Scientist: The target is a RusA family crossover junction endodeoxyribonuclease from Alphaproteobacteria. The site is mostly loops, including the N-terminus, with a helix alongside.

The target sequence is: MSVELEFPIEFVVQGTPVSLQAKRAEALKAWRTRVREASYSGLPEGHFSTDRPVSVTLYYFPDGQMQGDVDNIVKPVLDALCRHIYFDDHQVERVWVQKFEPGRLFEFRQPSKALSEALTGPKPLLYVRLGDDPTEGLV

The starting nanobody is: QLQLVESGGGLVQAGGSLRLSCTASGSTGSAGWFRQGPGKEREFVAVIIRSDGSPYYVDSVKGRFTISRDNAKNTLYLQMNSLKSEDTAVYYCAAKSTADEYLSYWGKGTRVTVSS

Predicted starting complex, target first:
């Protein structure tokens, strides 16, 4: 058995992401707890945080038109993973965040198993991917 | 905030033994040792998963290193026997707090140098 992280780390969080602008601290805390709990499906038992650079991809699939701005869901997710998967947010070299509202056409070429489950799963949900190559996808 | 302090590092001859200690400021869940050799990435060495779980080791140290803990003293140990030059590294203690088991805490490390 290995406790070392294996990238990419992928998981799905059910529900509506809580915005950075949320007025109640308990809602934000509960959301961060849900993110951490969901992350265990992508982590080895007994994992410890990495000191390596990471990239983060967030795909949000709402069940209707998204309320609020897509960038406001980023910070709460990164905070939830801090000292859990990585030591410090300075290790996050790149963040991709994108919403995919119902009724719009989009296509994923060769989606991973986790992304395929997100695409067909109940909405709303947030797909999360962490990679260890921050230059991945540079154009 | 869980604080972890390693001790017991030093200079030792190949074939020798050394015992590392890591004292935590509070109760820990899973706890383990990692190391970083010169020019290398930090690598896993040994872990006890949860406070009463079985130990697990990276293959390169099996049979030579033993991880143990004393929960009454909040202390994790690494007994290192039959040391080799490739064991030269900074050794880091890592642990989860029982209060927030998702959080990883790390010590500042203790240096182990194995001379030939």
């Amino acid at each position: 058995m290995s406790v070392e992280l294996e990238f990419p780390i992928e998981f799905v969080v059910q529900g509506t992401p809580v915005s950075l602008q949320a007025k109640r601290a308990e809602a934000l805390k509960a959301w961060r707890t849900r993110v951490r709990e969901a992350s265990y499906s992508g982590l080895p038992e007994g994992h410890f945080s990495t000191d390596r650079p990471v990239s983060v991809t967030l795909y949000y699939f709402p069940d209707g038109q998204m309320q609020g701005d897509v960038d406001n869901i980023v910070k709460p997710v990164l905070d939830a993973l801090c000292r859990h998967i990585y030591f410090d947010d300075h290790q996050v070299e790149r963040v991709w965040v994108q919403k995919f509202e119902p009724g719009r056409l989009f296509e994923f070429r060769q989606p991973s198993k986790a992304l395929s489950e997100a695409l067909t799963g109940p909405k709303p949900l947030l797909y999360v991917r962490l990679g260890d190559d921050p230059t991945e996808g540079l154009v | 905030q869980l604080q972890l302090v390693e001790s017991g590092g030093g200079l030792v001859q190949a074939g020798g033994s050394l015992r590392l200690s890591c004292t935590a400021s509070g109760s820990t869940g899973s706890a383990g040792w990692f190391r970083q050799g010169p020019g290398k990435e930090r690598e896993f060495v040994a872990v006890i998963i949860r406070s009463d779980g079985s130990p697990y080791y990276v293959d390169s140290v099996k049979g030579r290193f033993t991880i143990s803990r004393d929960n009454a003293k909040n202390t994790l140990y690494l007994q290192m026997n039959s040391l080799k030059s490739e064991d030269t590294a900074v050794y880091y203690c890592a642990a989860k707090s029982t209060a927030d088991e998702y959080l990883s805490y790390w010590g500042k490390g203790t240096r182990v140098t194995v001379s030939s």

Colleague: All structures and outcomes here are computed, not measured, with each swap judged by how a prediction rates the interface. Numbering runs sequentially along each chain and follows no antibody scheme.

Scientist: What does Arg50→Gly/Tyr105→Phe do to the nanobody?

Colleague: Predicted binding is improved, so this mutant becomes the baseline, our running best. Position 50 has no lasting target contact either way, and both rings at 105 only graze target Arg83. Binder Ile49 gains packing against target Gly46, perhaps because a neighbouring glycine frees the backbone, but neither swap can be credited alone.

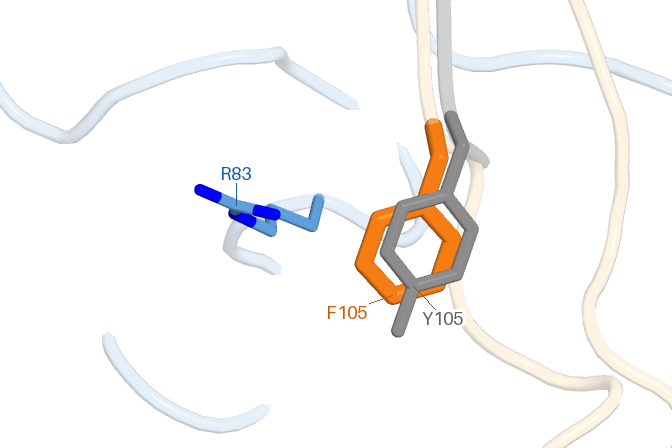
Tyr105→Phe is shown near target Arg83, with the old side chain gray, the new one orange and the target blue. These views use one predicted model apiece and draw its polar contacts as dashes; the discussion ignores those that don't recur across predictions.

Scientist: And Ile49→Ala?

Colleague: That ranks lower, so Ile49 stays. Isoleucine rests against target Glu45 and Gly46, whereas alanine makes no consistent contact, probably because a methyl group is too short. Binder Val47 also loses its packing with target Val3.

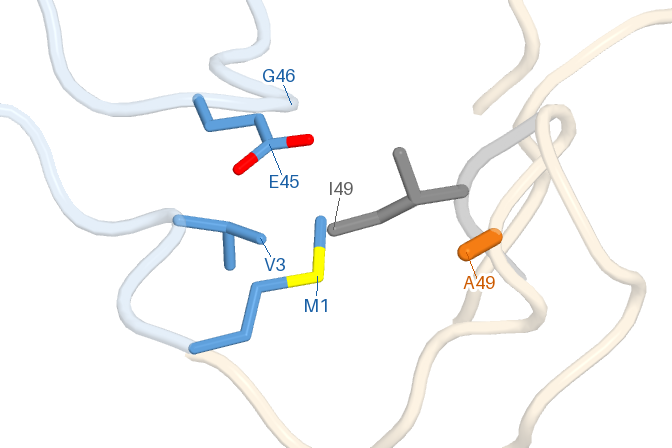
Ile49→Ala is shown with target Met1, Val3, Glu45 and Gly46.

Scientist: How does Lys96→Tyr fare?

Colleague: It is a far poorer predicted binder and is dropped. Lysine hydrogen-bonds to the backbone of target His47 and lies against Phe48. With tyrosine, the nanobody cannot be placed reliably. A rigid ring may be unable to copy that combination of a slender chain and a polar tip.

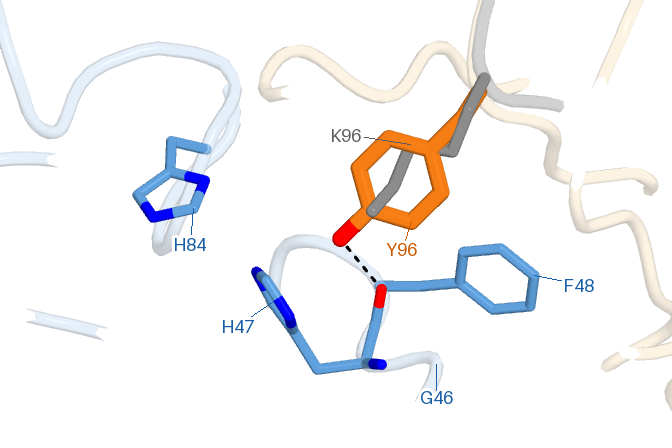
Lys96→Tyr appears beside target Gly46, His47, Phe48 and His84.

Scientist: What about Ser104→Arg?

Colleague: Predicted binding is sharply reduced, and serine stays. It packs against target Phe48 and Ser49, hydrogen-bonds to the Ser49 backbone, and pairs its own backbone with that of Arg83. The mutant has no dependable binding geometry, so I can only suggest that a long, positive side chain fits badly near target Arg83.

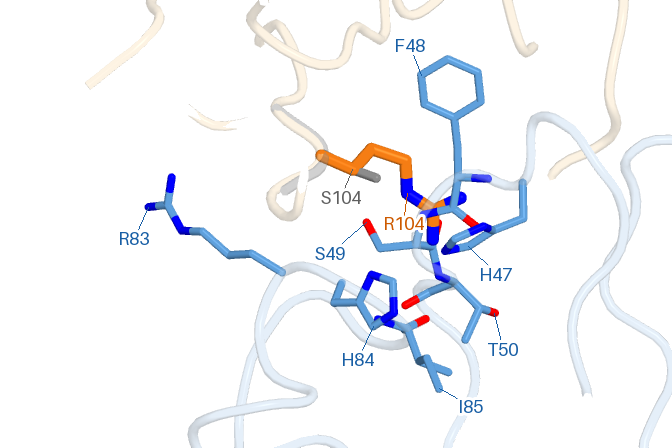
Ser104→Arg is overlaid on the baseline pose, near target Phe48, Ser49, Arg83 and His84.

Scientist: What happens with Ile49→Leu?

Colleague: Predicted binding is essentially unchanged, and the baseline keeps isoleucine. Leucine still meets target Glu45, though not Gly46. Binder Ser51 gains a hydrogen bond to Glu45, while binder Phe44 loses its backbone hydrogen bond to target Glu4. Given the alanine result, enough aliphatic bulk seems to matter more than its branching.

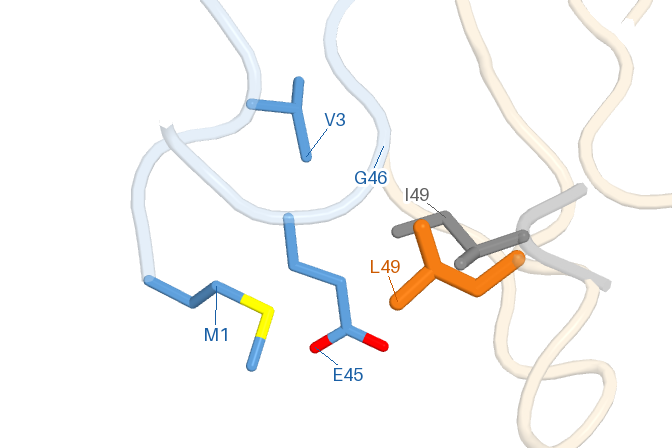
Ile49→Leu is drawn with target Met1, Val3, Glu45 and Gly46.

Scientist: And Leu103→Phe?

Colleague: It underperforms badly in silico and is set aside. Leucine leans on target Arg83, but with phenylalanine the arrangement of the complex is uncertain. The ring may be too bulky for this stretch of target loop.

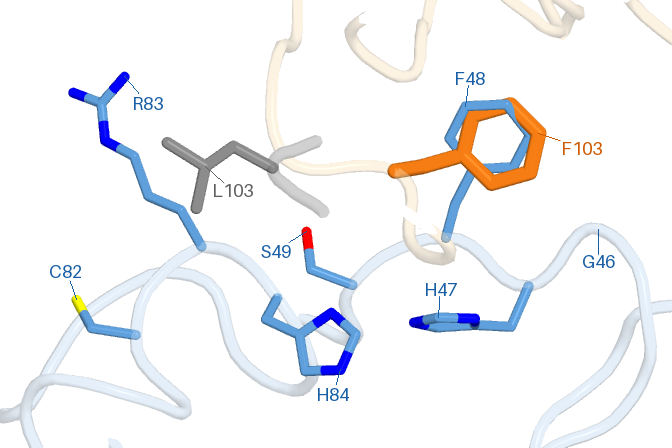
Leu103→Phe is overlaid on the baseline pose, near target Phe48, Cys82, Arg83 and His84.

Scientist: How about Val47→Trp/Ser104→Arg?

Colleague: The pair ranks far lower, and neither swap is kept. Binder Val47 normally touches target Val3 and Phe48, and Ser104 bonds to target Ser49 and Arg83. No trustworthy placement emerges for the mutant. Arginine at 104 is already very damaging alone, so the tryptophan's effect remains unknown.

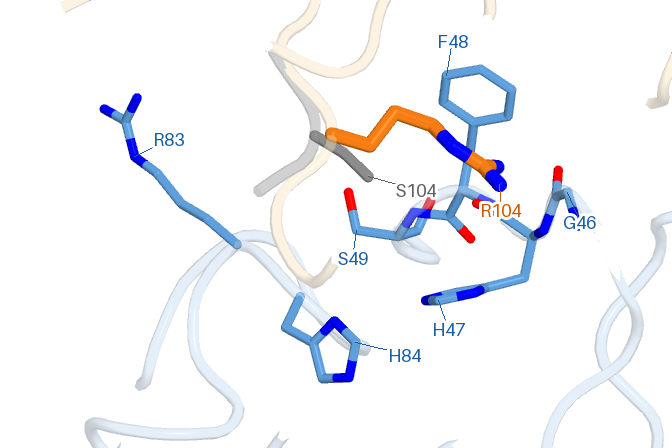
Ser104→Arg from the double mutant is overlaid on the baseline pose, near target Phe48, Ser49 and Arg83.

Scientist: What does Ser104→Gln give?

Colleague: It ranks about level, so serine remains. Glutamine preserves serine's contacts, adds packing with target Arg83, and makes further hydrogen bonds to Ser49 and the His84 backbone. Other gains include a hydrogen bond from binder Ser51 to target Glu45. Losses may offset these: binder Phe44 gives up its bond to target Glu4, and binder Ile49 and Tyr102 lose packing with target Gly46 and Arg36, respectively.

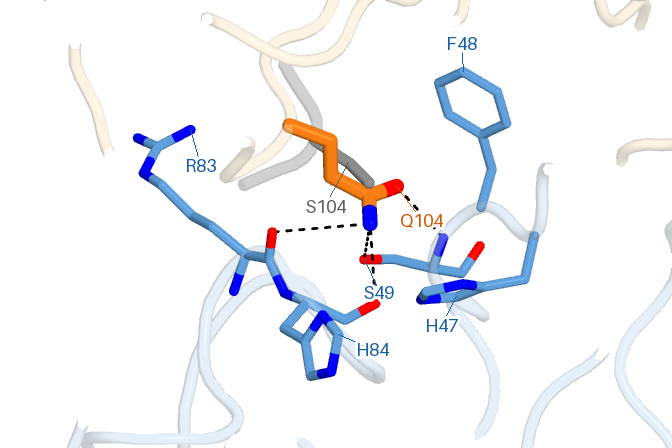
Ser104→Gln is shown among target His47, Phe48, Ser49, Arg83 and His84.

Scientist: And Ser104→Trp?

Colleague: That is expected to reduce affinity greatly, and the baseline stands. The nanobody docks differently, with tryptophan against target Ser2, Phe48, Asp51 and Phe87 and its backbone bonded to that of Ser2. Serine's hydrogen bonds to target Ser49 and Arg83 are gone. The large indole probably cannot fit the original arrangement.

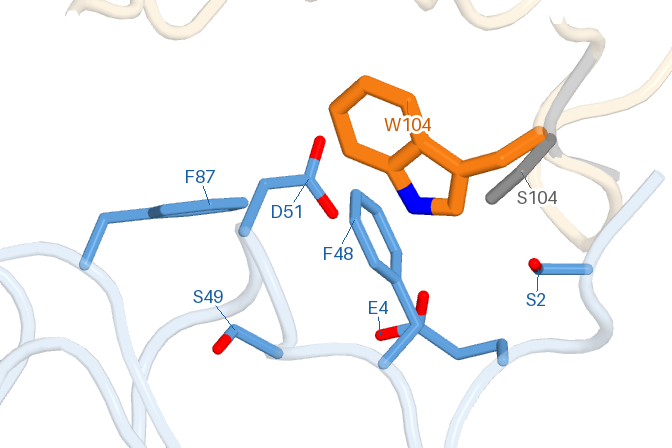
Ser104→Trp is shown with the baseline overlaid on the mutant's pose, near target Ser2, Phe48, Asp51 and Phe87.

Scientist: What about Tyr56→Phe?

Colleague: Predicted binding is about the same, and the swap is not carried forward. Either ring lies against target Met1, which suggests that the hydroxyl contributes little.

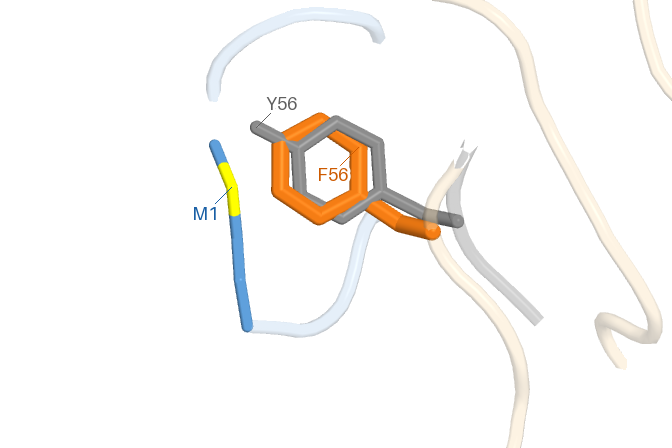
Tyr56→Phe is drawn beside target Met1.

Scientist: How does Leu103→Thr fare?

Colleague: It outperforms the baseline in silico and replaces it. Threonine packs against target Arg83 as leucine does, so the contacts don't explain the gain. A smaller, partly polar side chain may suit this charged neighbour, which would also fit the phenylalanine result.

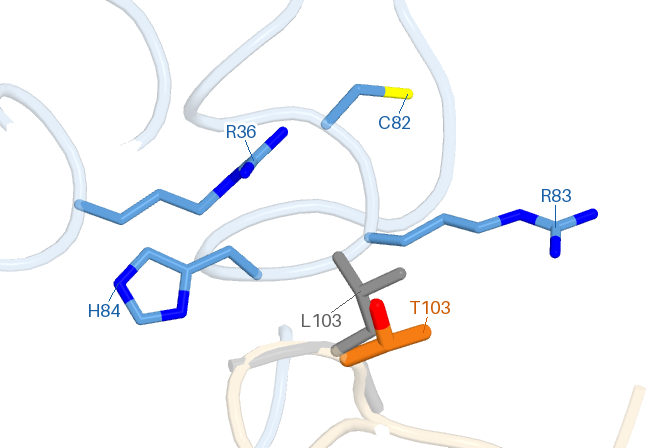
Leu103→Thr appears with target Arg36, Cys82, Arg83 and His84.

Scientist: What happens with Ser104→Glu?

Colleague: Predicted binding is reduced, so serine stays. Glutamate touches target Phe48, Ser49 and Arg83 and hydrogen-bonds to Ser49, but the backbone pairing with Arg83 disappears. Binder Tyr102 loses its packing with target Arg36 and its bond to Glu37, and binder Phe44 loses its bond to target Glu4. Since similarly sized glutamine is tolerated, albeit in the previous baseline, charge is a plausible cause.

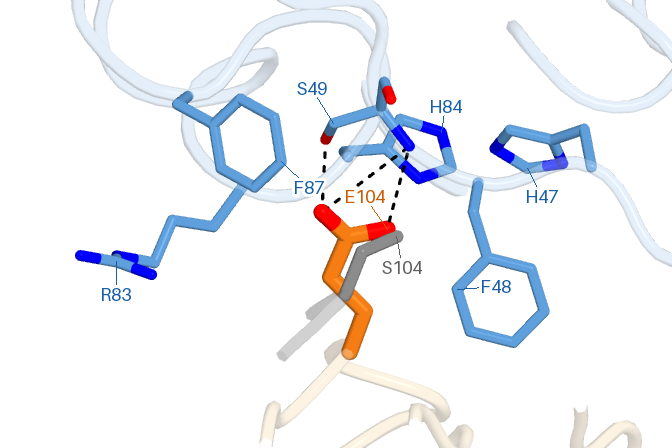
Ser104→Glu is shown among target Phe48, Ser49, Arg83 and Phe87.

Scientist: And Tyr102→Leu?

Colleague: It is a poorer predicted binder and is not kept. Tyrosine lies along the target helix at Arg36, Glu37 and Tyr40, touches His84, and hydrogen-bonds to Glu37. Leucine keeps that packing and a backbone bond to His84, but loses the Glu37 bond. Target Arg36 gains hydrogen bonds with binder Leu102 and Thr103 and a salt bridge with binder Asp100. Apparently these do not make up for the ring and its hydroxyl.

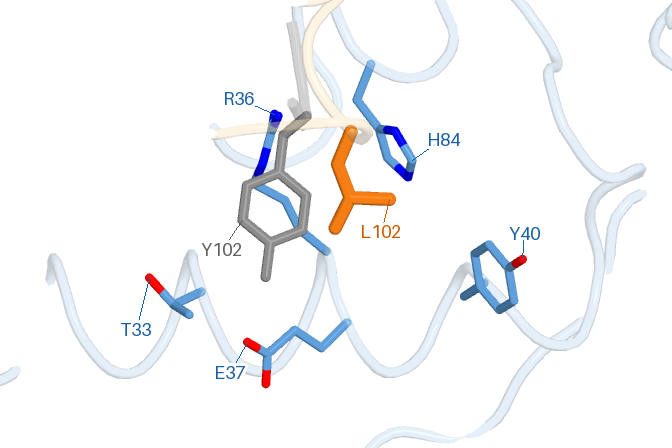
Tyr102→Leu is drawn with target Thr33, Arg36, Glu37, Tyr40 and His84.

Scientist: What does Lys96→Thr/Glu101→Ile do?

Colleague: It ranks much lower, leaving the baseline in place. Threonine only brushes target Phe48 and lacks lysine's bond to the His47 backbone. Isoleucine gains a backbone hydrogen bond to target Tyr40, which glutamate scarcely reaches. Losing lysine is a likely cause, given Lys96→Tyr, but these two swaps cannot be separated.

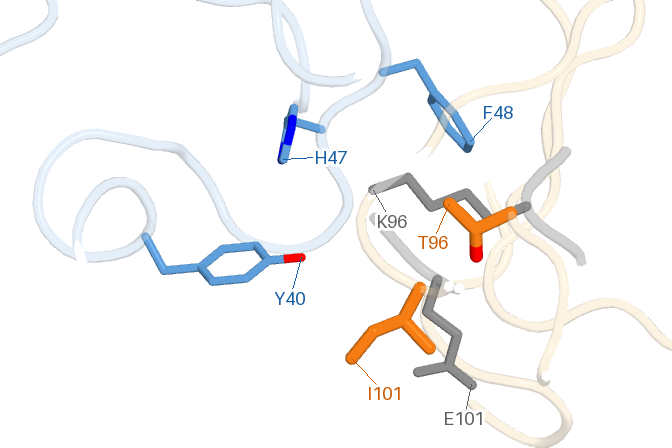
Lys96→Thr/Glu101→Ile is shown with target Tyr40, His47 and Phe48.

Scientist: How about Tyr56→Ile?

Colleague: It is expected to enhance affinity and becomes the baseline. Isoleucine keeps the contact with target Met1, and binder Phe44 gains packing against target Ser2. Because phenylalanine makes little difference, the benefit may come from a compact aliphatic shape beside methionine rather than from removing the hydroxyl.

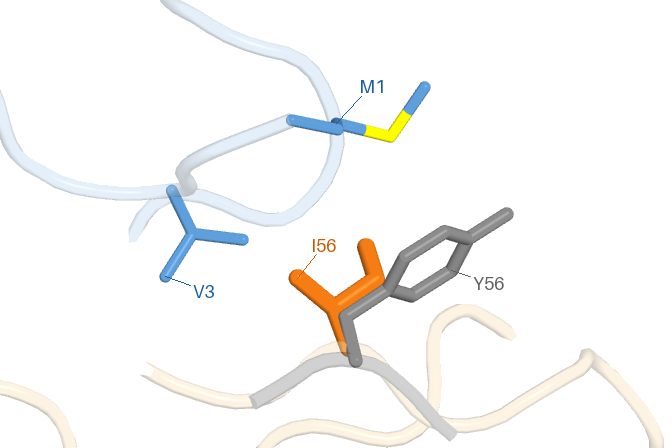
Tyr56→Ile appears beside target Met1 and Val3.

Scientist: Which design ranks highest overall?

Colleague: The one carrying Arg50→Gly/Tyr56→Ile/Leu103→Thr/Tyr105→Phe. It is a far better predicted binder than the start, and its interface is modelled with confidence.

Its sequence is: QLQLVESGGGLVQAGGSLRLSCTASGSTGSAGWFRQGPGKEREFVAVIIGSDGSPIYVDSVKGRFTISRDNAKNTLYLQMNSLKSEDTAVYYCAAKSTADEYTSFWGKGTRVTVSS

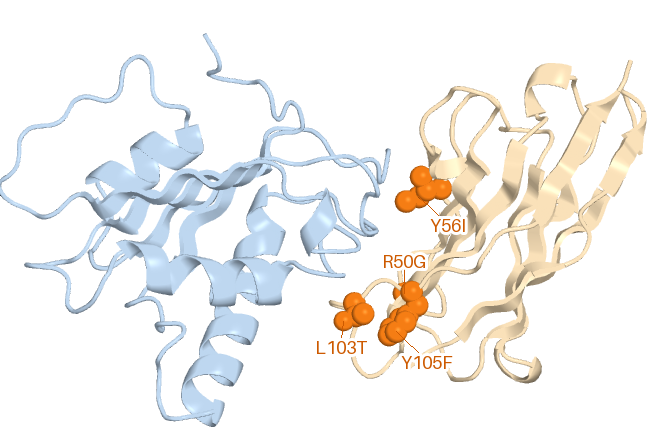
The whole final complex is shown with the target pale blue, the binder pale orange and side chains that differ from the start as orange spheres.

Scientist: So what does this target want from a binder?

Colleague: The predictions favor nonpolar packing around target Phe48, supplied by binder Phe34, Val47, Ala94, Trp106 and the chain of Lys96. Binder Phe44 lies along the target's N-terminus, while binder Glu41 and Arg42 form salt bridges with target Arg52 and Asp51. Of these binder residues, only Lys96 is varied alone, so the others' roles rest on modelled contacts.

Among the swapped positions, the predictions prefer lysine at 96 to reach the target His47 backbone, and tyrosine at 102 to cover the helix and bond to Glu37. They favor isoleucine or leucine at 49, isoleucine at 56 and threonine at 103. Position 104 suits neutral, polar serine or glutamine, with the backbone paired to target Arg83. Gly50 and Phe105 are supported only together.

They argue against alanine at 49, leucine at 102, aromatic rings at 96, 103 or 104, and either charge at 104. Added contacts alone do not reliably improve predicted binding, especially when existing hydrogen bonds are lost.